# Heavy-chain and light-chain swaps against a DUF1428 domain-containing protein

Target, DUF1428 domain-containing protein from Marinovum sp.: MYIEGLVIPVKKDRLEDYRIWAERLAQVFLDHGATRVVESVGHGLEQGKLTSFPRAVMLEDDEVAVFSWMEFPDKETRDTGMTAAFEDPRMGNTDDMPMDGKRIIFGGFETLVDRS

Starting design, an antibody Fv numbered sequentially along each chain: VH: EVQLVESGPALVKPTQTLTLTCSFSGFFYFDGLLKFSWIRQPPGKALEWLALIRDNFFFDYITYSSSLKTRLTISKDTSKSQVVLTMTNMDPVDTATYYCARGLRLSAWSDSFILLWGRGTLVTVSS VL: QPVLTQPPSASGTPGQRVTISCSGSSSIIGKSDVSWYQQVPGTAPKLLIYGNKLRHSGVPDRFSGSKSATSASLAISGLQSEDEADYYCAAVEDKDTETIVFGGGTKLTVL

In silico complex, binder last:
Amino acid sequence: MYIEGLVIPVKKDRLEDYRIWAERLAQVFLDHGATRVVESVGHGLEQGKLTSFPRAVMLEDDEVAVFSWMEFPDKETRDTGMTAAFEDPRMGNTDDMPMDGKRIIFGGFETLVDRS
Amino acid sequence: EVQLVESGPALVKPTQTLTLTCSFSGFFYFDGLLKFSWIRQPPGKALEWLALIRDNFFFDYITYSSSLKTRLTISKDTSKSQVVLTMTNMDPVDTATYYCARGLRLSAWSDSFILLWGRGTLVTVSS
Amino acid sequence: QPVLTQPPSASGTPGQRVTISCSGSSSIIGKSDVSWYQQVPGTAPKLLIYGNKLRHSGVPDRFSGSKSATSASLAISGLQSEDEADYYCAAVEDKDTETIVFGGGTKLTVL
């Protein structure tokens, strides 16, 4: 299992717009090989002394941090799925995004422990 | 639809400076995934990569072809959806079709490839 | 010496399998992913293969890529007349600068 993880700063008053946008993108990734997509809103996140979820994305007072991930069967499926998704017209244009894309952090993770 | 459209002069005289603009539209990106290259192809010859521009966290990351770097400048203005290439001191050997291209790199451990090419614009350098 | 070497031409008849090679040093081919591009005469190149063997969306599965330490290959099975084109391999010469190098191209003729 291979994970694409994201932390996204979202304006509190745009969170419903984000949810609608995220629902659409989740279906695109699922159609291109993702097995699960999860979007989670930060709850009581600590600012931390050195680092934290809020500090990682320069979170502003009027924002929430969204912790998101996509699960893929393997890295190859993640690579082909991400490439196909970026060309899928259902992703929309950058102008349609309900947040500033410059502060999003994201990347791929190999599963180290998987217990259920 | 995703599009890359090159614009600029079709004819340039020797010693003049070429300025090419690539207008991009219709694709999804985060700034950190927004990568552009310029590539040229002289008539009947192979593709030659010229320059790359992409964001990193603090500034634009730029790389030029080592043989041409003193003649090239690339810049990006995402507010205008444009990438601009400037090439100084043009010579008849620089006659080529110039392509704007979108690159993608899927992780730090994988390599960049060219996902999408523009139609290209032919630039002839002649007296 | 070109960094990536391709044969200047290749040919086959409809239905055949054709392989186009891309040779380079182990410091480039051996350490870098190879991508392949198709250029129909008079048009821009388009992506066929990236990451050595991954097909771009919409590319038929009769196109396949493979790589060893010093060589990469594009194979086309079930050759069709519309496959007549120029084919270019490419690799990153330096991962930090993302400098891309292209092979010299192979003109594929379908007889």

All structures and outcomes here are computed, not measured, and the predicted binding effects could be wrong.

## Heavy-chain CDR-H1 and its neighbours

What happens to the starting design when heavy-chain CDR-H1 takes F28S + Y29F and CDR-H2 takes F57Y?

Prediction: the modelled interface deteriorates strongly, and the starting design remains the best design so far. Heavy-chain Phe28 had packed among target Trp21, Leu25, Phe86, Met91 and Met97, Tyr29 had held target Thr94 through its backbone, and Phe57 had covered target Met58. The variant gets no reliable placement, so its new contacts can't be read. Serine is probably too small and polar to replace Phe28 in such a greasy pocket, though the three swaps aren't separated.

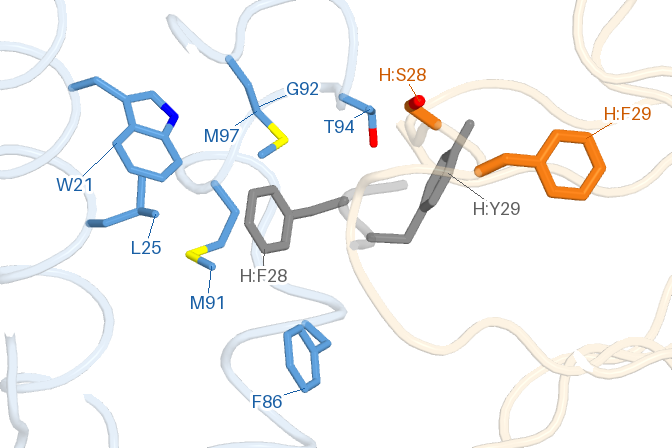
With old side chains gray, new ones orange and target residues blue, heavy-chain F28S + Y29F is laid onto the earlier design's pose near target Trp21, Phe86, Met91 and Thr94. Dashes in these pictures mark polar contacts in a single prediction; the description keeps to bonds found in a majority of the models.

Does leucine do the same job in CDR-H1, with heavy-chain F28L + Y29L + L106F, the last in CDR-H3?

Prediction: this combination is strongly damaging, and the best design so far is unchanged. The same Phe28 and Tyr29 contacts are at stake, along with those of Leu106, whose backbone hydrogen-bonds to target Arg78 while its side chain packs on target Asp79. No dependable pose emerges. Leucine is greasy but smaller than phenylalanine and has no ring, which may leave the Phe28 pocket underfilled.

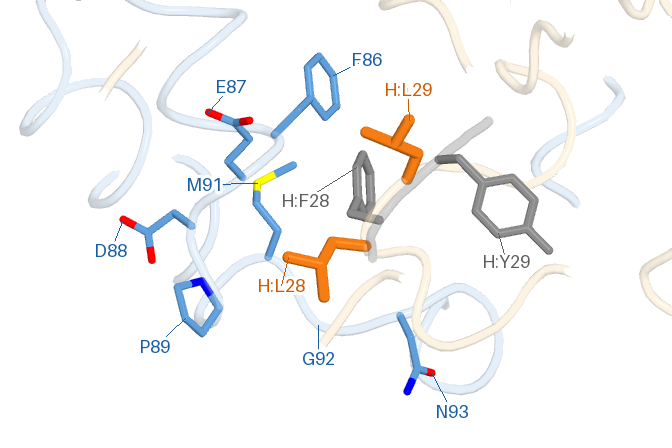
Heavy-chain F28L + Y29L is shown near target Phe86, Met91, Gly92 and Asn93.

## Heavy-chain CDR-H2 and CDR-H3

How does the best design so far respond to heavy-chain G26N (CDR-H1) + F57K (CDR-H2) + L104I + S107V (both CDR-H3)?

Prediction: the modelled interface deteriorates plainly, and the variant is set aside. Here the new contacts are readable. Lys57 gives up target Met58 and only grazes target Lys102; two positive charges there are unlikely to help. Ile104 keeps target Phe86 but loses Thr83. Positions 26 and 107 make the same light touches as before, on target Asn93 and Arg78.

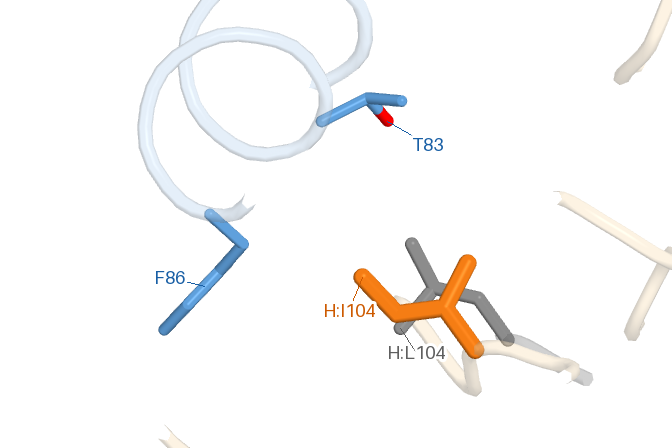
Heavy-chain L104I is shown beside target Thr83 and Phe86.

What if CDR-H3 takes heavy-chain R102I + L104W + S107Y while CDR-L2 takes light-chain H56L?

Prediction: the set is strongly damaging, so the best design so far stands. Heavy-chain Leu104 had packed on target Thr83 and Phe86, and light-chain His56 had hydrogen-bonded to target Glu87. Arg102 and Ser107 had made only slight contact, with target Phe86 and Arg78. The variant's pose is too uncertain to show what replaces these. One likely cost is that a leucine side chain cannot hydrogen-bond to Glu87 as histidine does.

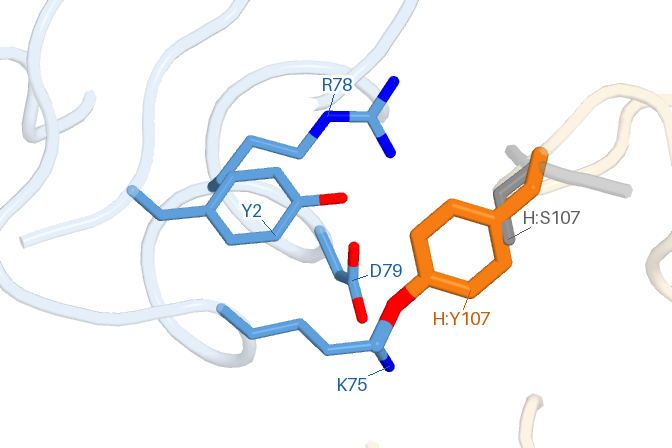
Heavy-chain S107Y is shown near target Tyr2, Lys75, Arg78 and Asp79.

Can all three loops change at once, with heavy-chain Y29F (CDR-H1) + F57V (CDR-H2) + L106F (CDR-H3)?

Prediction: the variant is tolerated, ending about level, and the best design so far is kept. Phe29 loses the backbone hydrogen bond to target Thr94, and Val57 finds no lasting partner on the target. In exchange, Phe106 packs on target Arg78 and Met82, and the side chain of Ser107 gains a hydrogen bond to the backbone of target Gly108. These gains may offset the losses.

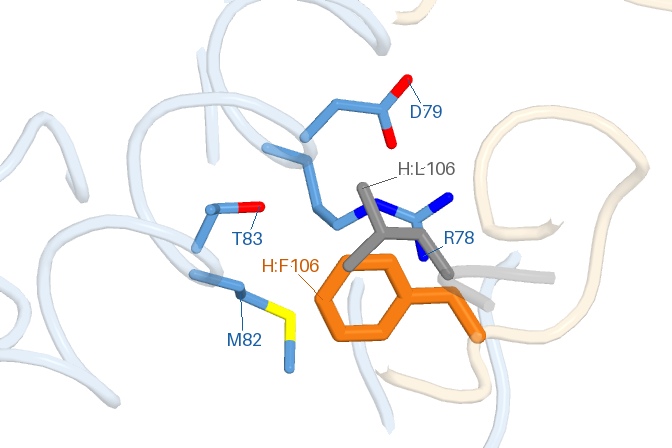
Heavy-chain L106F is shown near target Arg78, Asp79, Met82 and Thr83.

## Heavy-chain CDR-H1 and the CDR-L2 edge

How do charge and shape changes fare in heavy-chain F27R + F30L (CDR-H1) + L106P (CDR-H3) with light-chain L54E (CDR-L2)?

Prediction: the modelled interface deteriorates strongly, and nothing is carried forward. Before the swaps, heavy-chain Phe30 packs on target Met97, Ile104 and Phe106, Phe27 skims target Gly92, Asn93 and Thr94, and Leu106 sits by Arg78 and Asp79. Light-chain Leu54 packs on target Glu76 and Thr80. The new placement is unreliable. A glutamate at 54 would probably be repelled by target Glu76, but that is one of four changes.

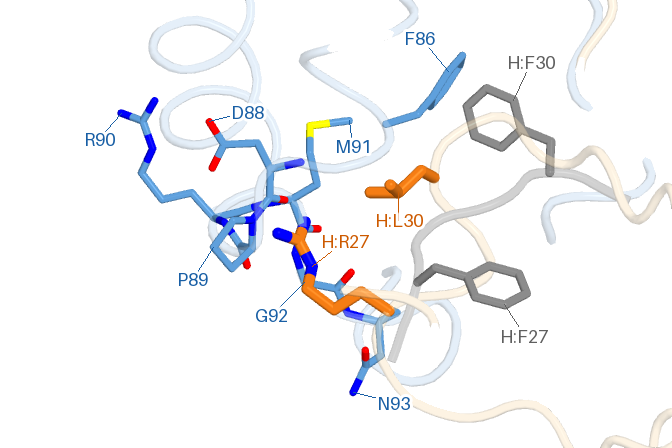
Heavy-chain F30L + F27R is laid onto the earlier design's pose near target Phe86, Pro89, Met91 and Gly92.

What do heavy-chain Y29K in CDR-H1 and light-chain Y50W + L54V, in and beside CDR-L2, do together?

Prediction: they are strongly damaging, and the best design so far holds. Light-chain Tyr50 had both packed on target Thr83 and hydrogen-bonded to it, next to Leu54 on Glu76 and Thr80; heavy-chain Tyr29 had held Thr94. With no trustworthy pose, the new contacts stay unknown. Tryptophan's extra bulk beside Thr83 is one possible problem.

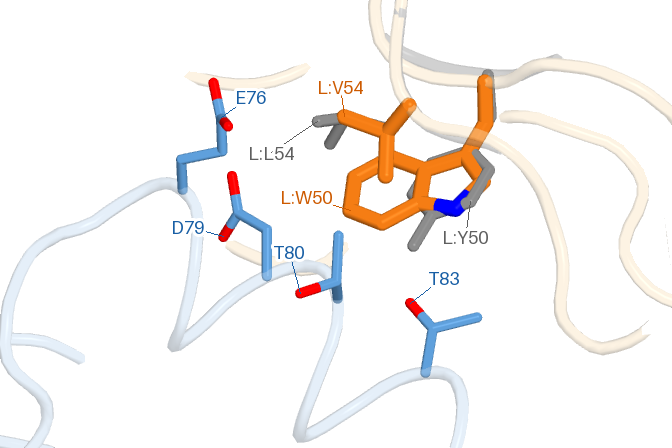
Light-chain Y50W + L54V is laid onto the earlier design's pose near target Glu76, Asp79, Thr80 and Thr83.

Does CDR-H1 accept heavy-chain G26H + F27Q + Y29Q, with L115Y added in CDR-H3?

Prediction: the swaps are strongly damaging as a group, and the best design so far is unaltered. Phe27 and Gly26 had made only light contact around target Gly92, Asn93 and Thr94, whereas Tyr29 had packed on Thr94 and Leu115 on target Glu87. The model can't place the variant with confidence. Glutamine replaces two aromatic rings with polar chains, a plausible but unisolated cause.

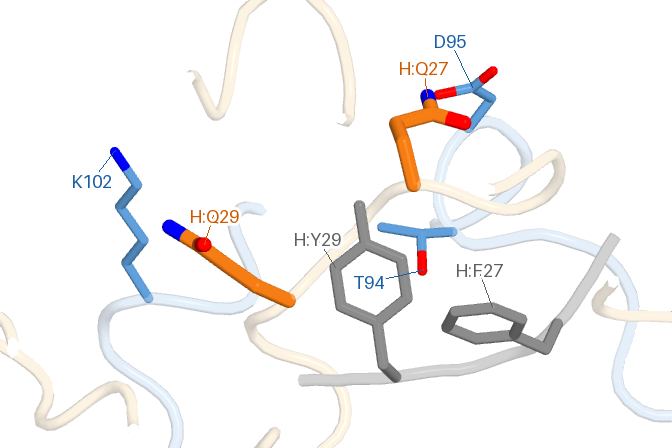
Heavy-chain F27Q + Y29Q is laid onto the earlier design's pose near target Thr94, Asp95 and Lys102.

And what of heavy-chain G26V (CDR-H1) + F57L (CDR-H2) + R102G (CDR-H3) with light-chain S57D (CDR-L2)?

Prediction: the modelled interface deteriorates strongly, leaving the best design so far in place. Of the four original residues, only heavy-chain Phe57 had packed firmly, on target Met58. Gly26, Arg102 and light-chain Ser57 had lightly met target Asn93, Phe86 and Ala84. The pose is again unresolved. These contacts don't explain so large a drop, since Val57 was tolerated earlier without touching the target.

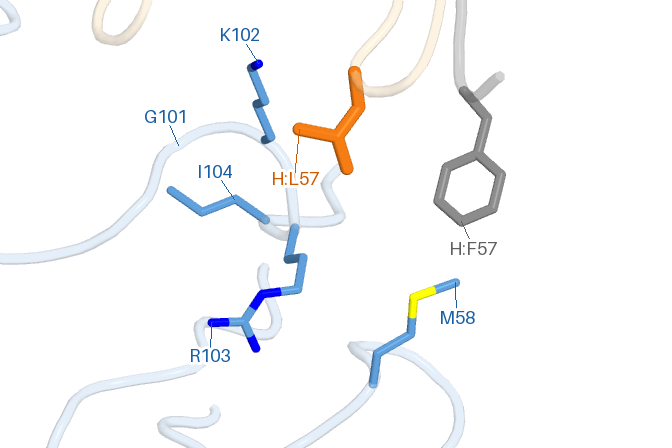
Heavy-chain F57L is laid onto the earlier design's pose near target Met58, Lys102 and Arg103.

## Heavy-chain CDR-H1 against the target's strand

What follows from heavy-chain F30I + D31P + L33R in CDR-H1 and N56T in CDR-H2?

Prediction: the combination is advantageous, a plain improvement, and becomes the best design so far. Ile30 packs on target Phe86 and Phe106, giving up Met97 and Ile104. Asp31 had met only target Lys102; Pro31 also reaches Thr94, Met97 and Gly101. Arg33 keeps target Phe106, loses Phe86, and adds a side-chain hydrogen bond to the backbone of target Ile104, which leucine could not make. That bond may help, but the swaps came together. Position 56 has no steady contact before or after.

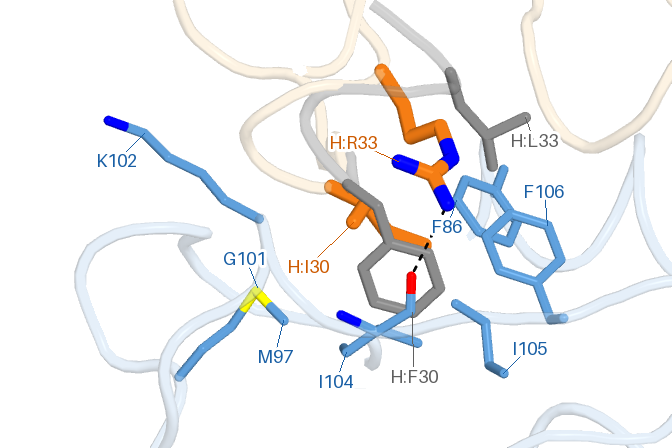
Heavy-chain F30I + L33R is shown near target Phe86, Met97, Ile104 and Phe106.

Starting from that design, how do heavy-chain F28P + Y29F + R33Y (CDR-H1) + L106E (CDR-H3) fare?

Prediction: they are strongly damaging together, and the design with Arg33 is retained. Phe28 now packs on target Phe86, Met91 and Met97, Tyr29 still holds Thr94, Arg33 bonds to the Ile104 backbone, and Leu106 lightly meets target Met82 and Thr83. No firm pose shows what survives. Proline lacks the aromatic ring that fills the Phe28 pocket, a likely contributor.

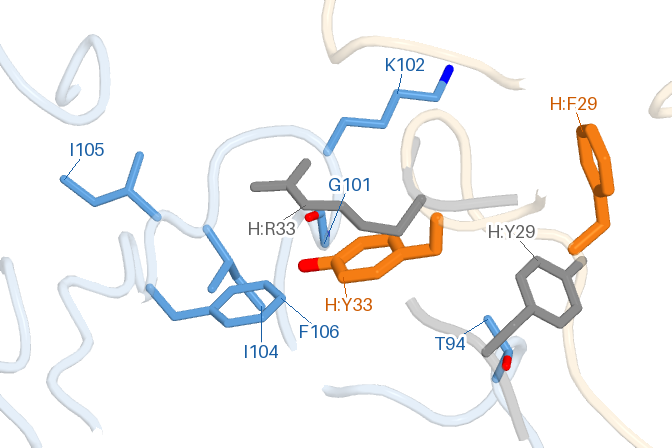
Heavy-chain R33Y + Y29F is laid onto the earlier design's pose near target Thr94, Lys102, Ile104 and Phe106.

## CDR-H1, CDR-H3 and the light-chain edge

What if heavy-chain G32V in CDR-H1 joins light-chain Y50V + L54G at the CDR-L2 edge?

Prediction: the modelled interface improves plainly, and this variant is now the best design so far. Val32 packs on target Lys102 and Phe106, where glycine had only touched Lys102. On the light chain, Val50 packs on target Asp79 and Thr80 but loses tyrosine's hydrogen bonds to Thr83 and the Asp79 backbone, while Gly54 keeps only faint contact. Elsewhere, heavy-chain Asp111 gains a salt bridge with target Arg78. Valine's added greasy surface at 32 may help, though no swap is isolated.

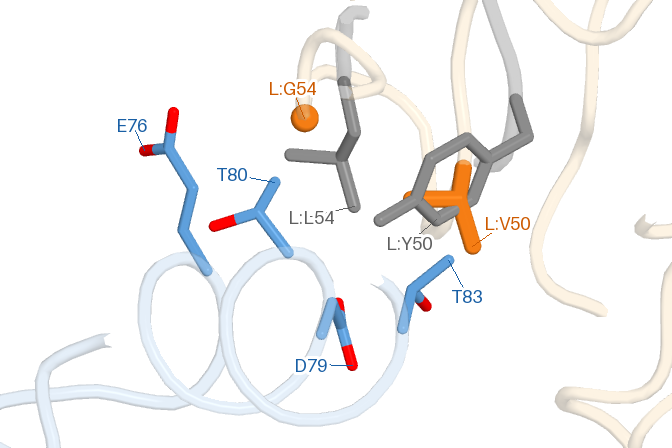
Light-chain Y50V + L54G is shown near target Glu76, Asp79, Thr80 and Thr83.

Can the new design take heavy-chain Y29S + P31I (CDR-H1) + S107D + F113A (CDR-H3)?

Prediction: the modelled interface deteriorates plainly, and the best design so far is not replaced. Ser29 finds new hydrogen bonds at target Met91 and Gly92, but Ile31 trades packing on Gly101 for a faint touch on Thr94. Asp107 forms a salt bridge with target Arg78, yet Ser107's hydrogen bonds to Glu4 and the Gly108 backbone are gone. Ala113 loses Phe113's packing on target Thr83. Asp107 also lies near target Asp79, and that like charge may offset some of its gain.

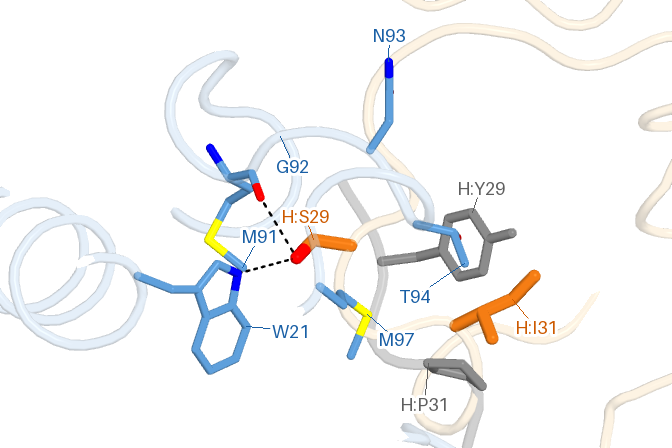
For heavy-chain Y29S + P31I, the old binder is laid onto the new pose near target Met91, Gly92, Asn93 and Thr94.

What do heavy-chain L104G + F113L in CDR-H3 and light-chain G51Y + S57N in CDR-L2 do?

Prediction: the variant is strongly damaging, and the best design so far stays. Heavy-chain Leu104 had packed on target Phe86 and Phe113 on Thr83, while light-chain Gly51 and Ser57 had touched Lys75, Asp79 and Ala84 only lightly. The resulting pose is not dependable. Glycine has no side chain with which to cover Phe86, a probable loss.

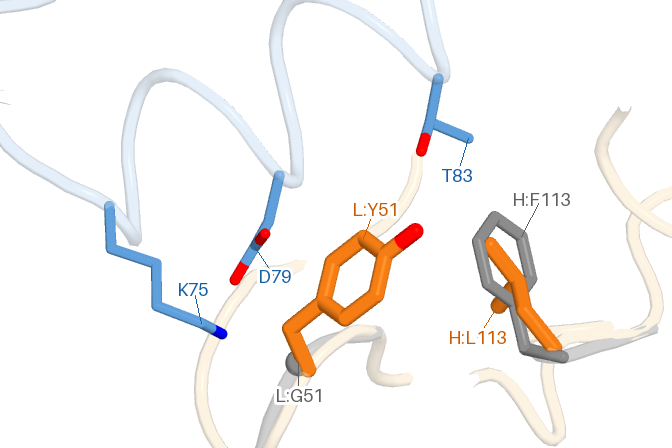
Light-chain G51Y + heavy-chain F113L is laid onto the earlier design's pose near target Lys75, Asp79 and Thr83.

## The final design

The overall best carries heavy-chain F30I + D31P + G32V + L33R + N56T and light-chain Y50V + L54G. Its modelled interface is far better than the starting design's, and Arg33 is now modelled in a salt bridge with target Glu4.

Final design: VH: EVQLVESGPALVKPTQTLTLTCSFSGFFYIPVRLKFSWIRQPPGKALEWLALIRDTFFFDYITYSSSLKTRLTISKDTSKSQVVLTMTNMDPVDTATYYCARGLRLSAWSDSFILLWGRGTLVTVSS VL: QPVLTQPPSASGTPGQRVTISCSGSSSIIGKSDVSWYQQVPGTAPKLLIVGNKGRHSGVPDRFSGSKSATSASLAISGLQSEDEADYYCAAVEDKDTETIVFGGGTKLTVL

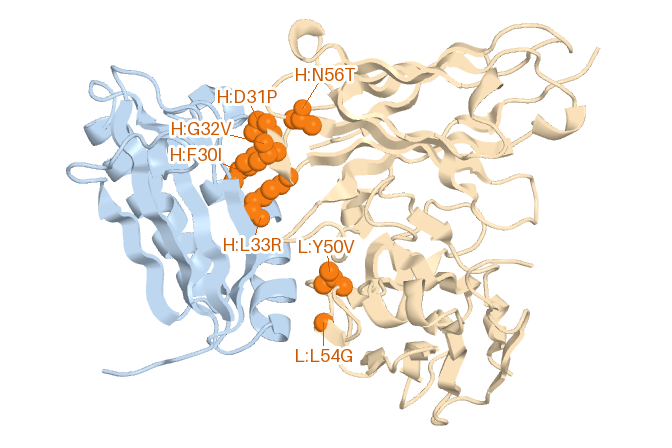
The whole final complex is shown with the target pale blue, the binder pale orange and the side chains that differ from the start as orange spheres.

## What this target wants from a binder

The predictions favor a large aromatic side chain at heavy-chain 28, set among target Trp21, Phe86, Met91 and Met97. Serine, leucine and proline all appear in strongly damaging variants, though never alone. Beside it, Tyr29 is the safest choice: phenylalanine is tolerated in one combination but not in two others.

Along the rest of CDR-H1, the favored set is Ile30, Pro31, Val32 and Arg33: compact, greasy residues against target Phe86, Phe106 and the Lys102 region, then a long positive one that can reach target Glu4. Their separate shares are unknown.

In CDR-H3, keep Leu104 on target Phe86 and Phe113 on Thr83; every replacement tried at either accompanies a loss. Ser107, small and polar, suits target Glu4 and Arg78 better than valine, tyrosine or aspartate in the combinations tried. Position 106 is less clear, since phenylalanine is tolerated once, but proline and glutamate only appear in damaging sets.

At the light-chain edge, small residues at 50 and 54 are favored as a pair, and His56 is worth keeping for target Glu87. Avoid adding negative charge near target Glu76 and Asp79, or positive charge near Lys102, unless a partner of opposite charge is close by.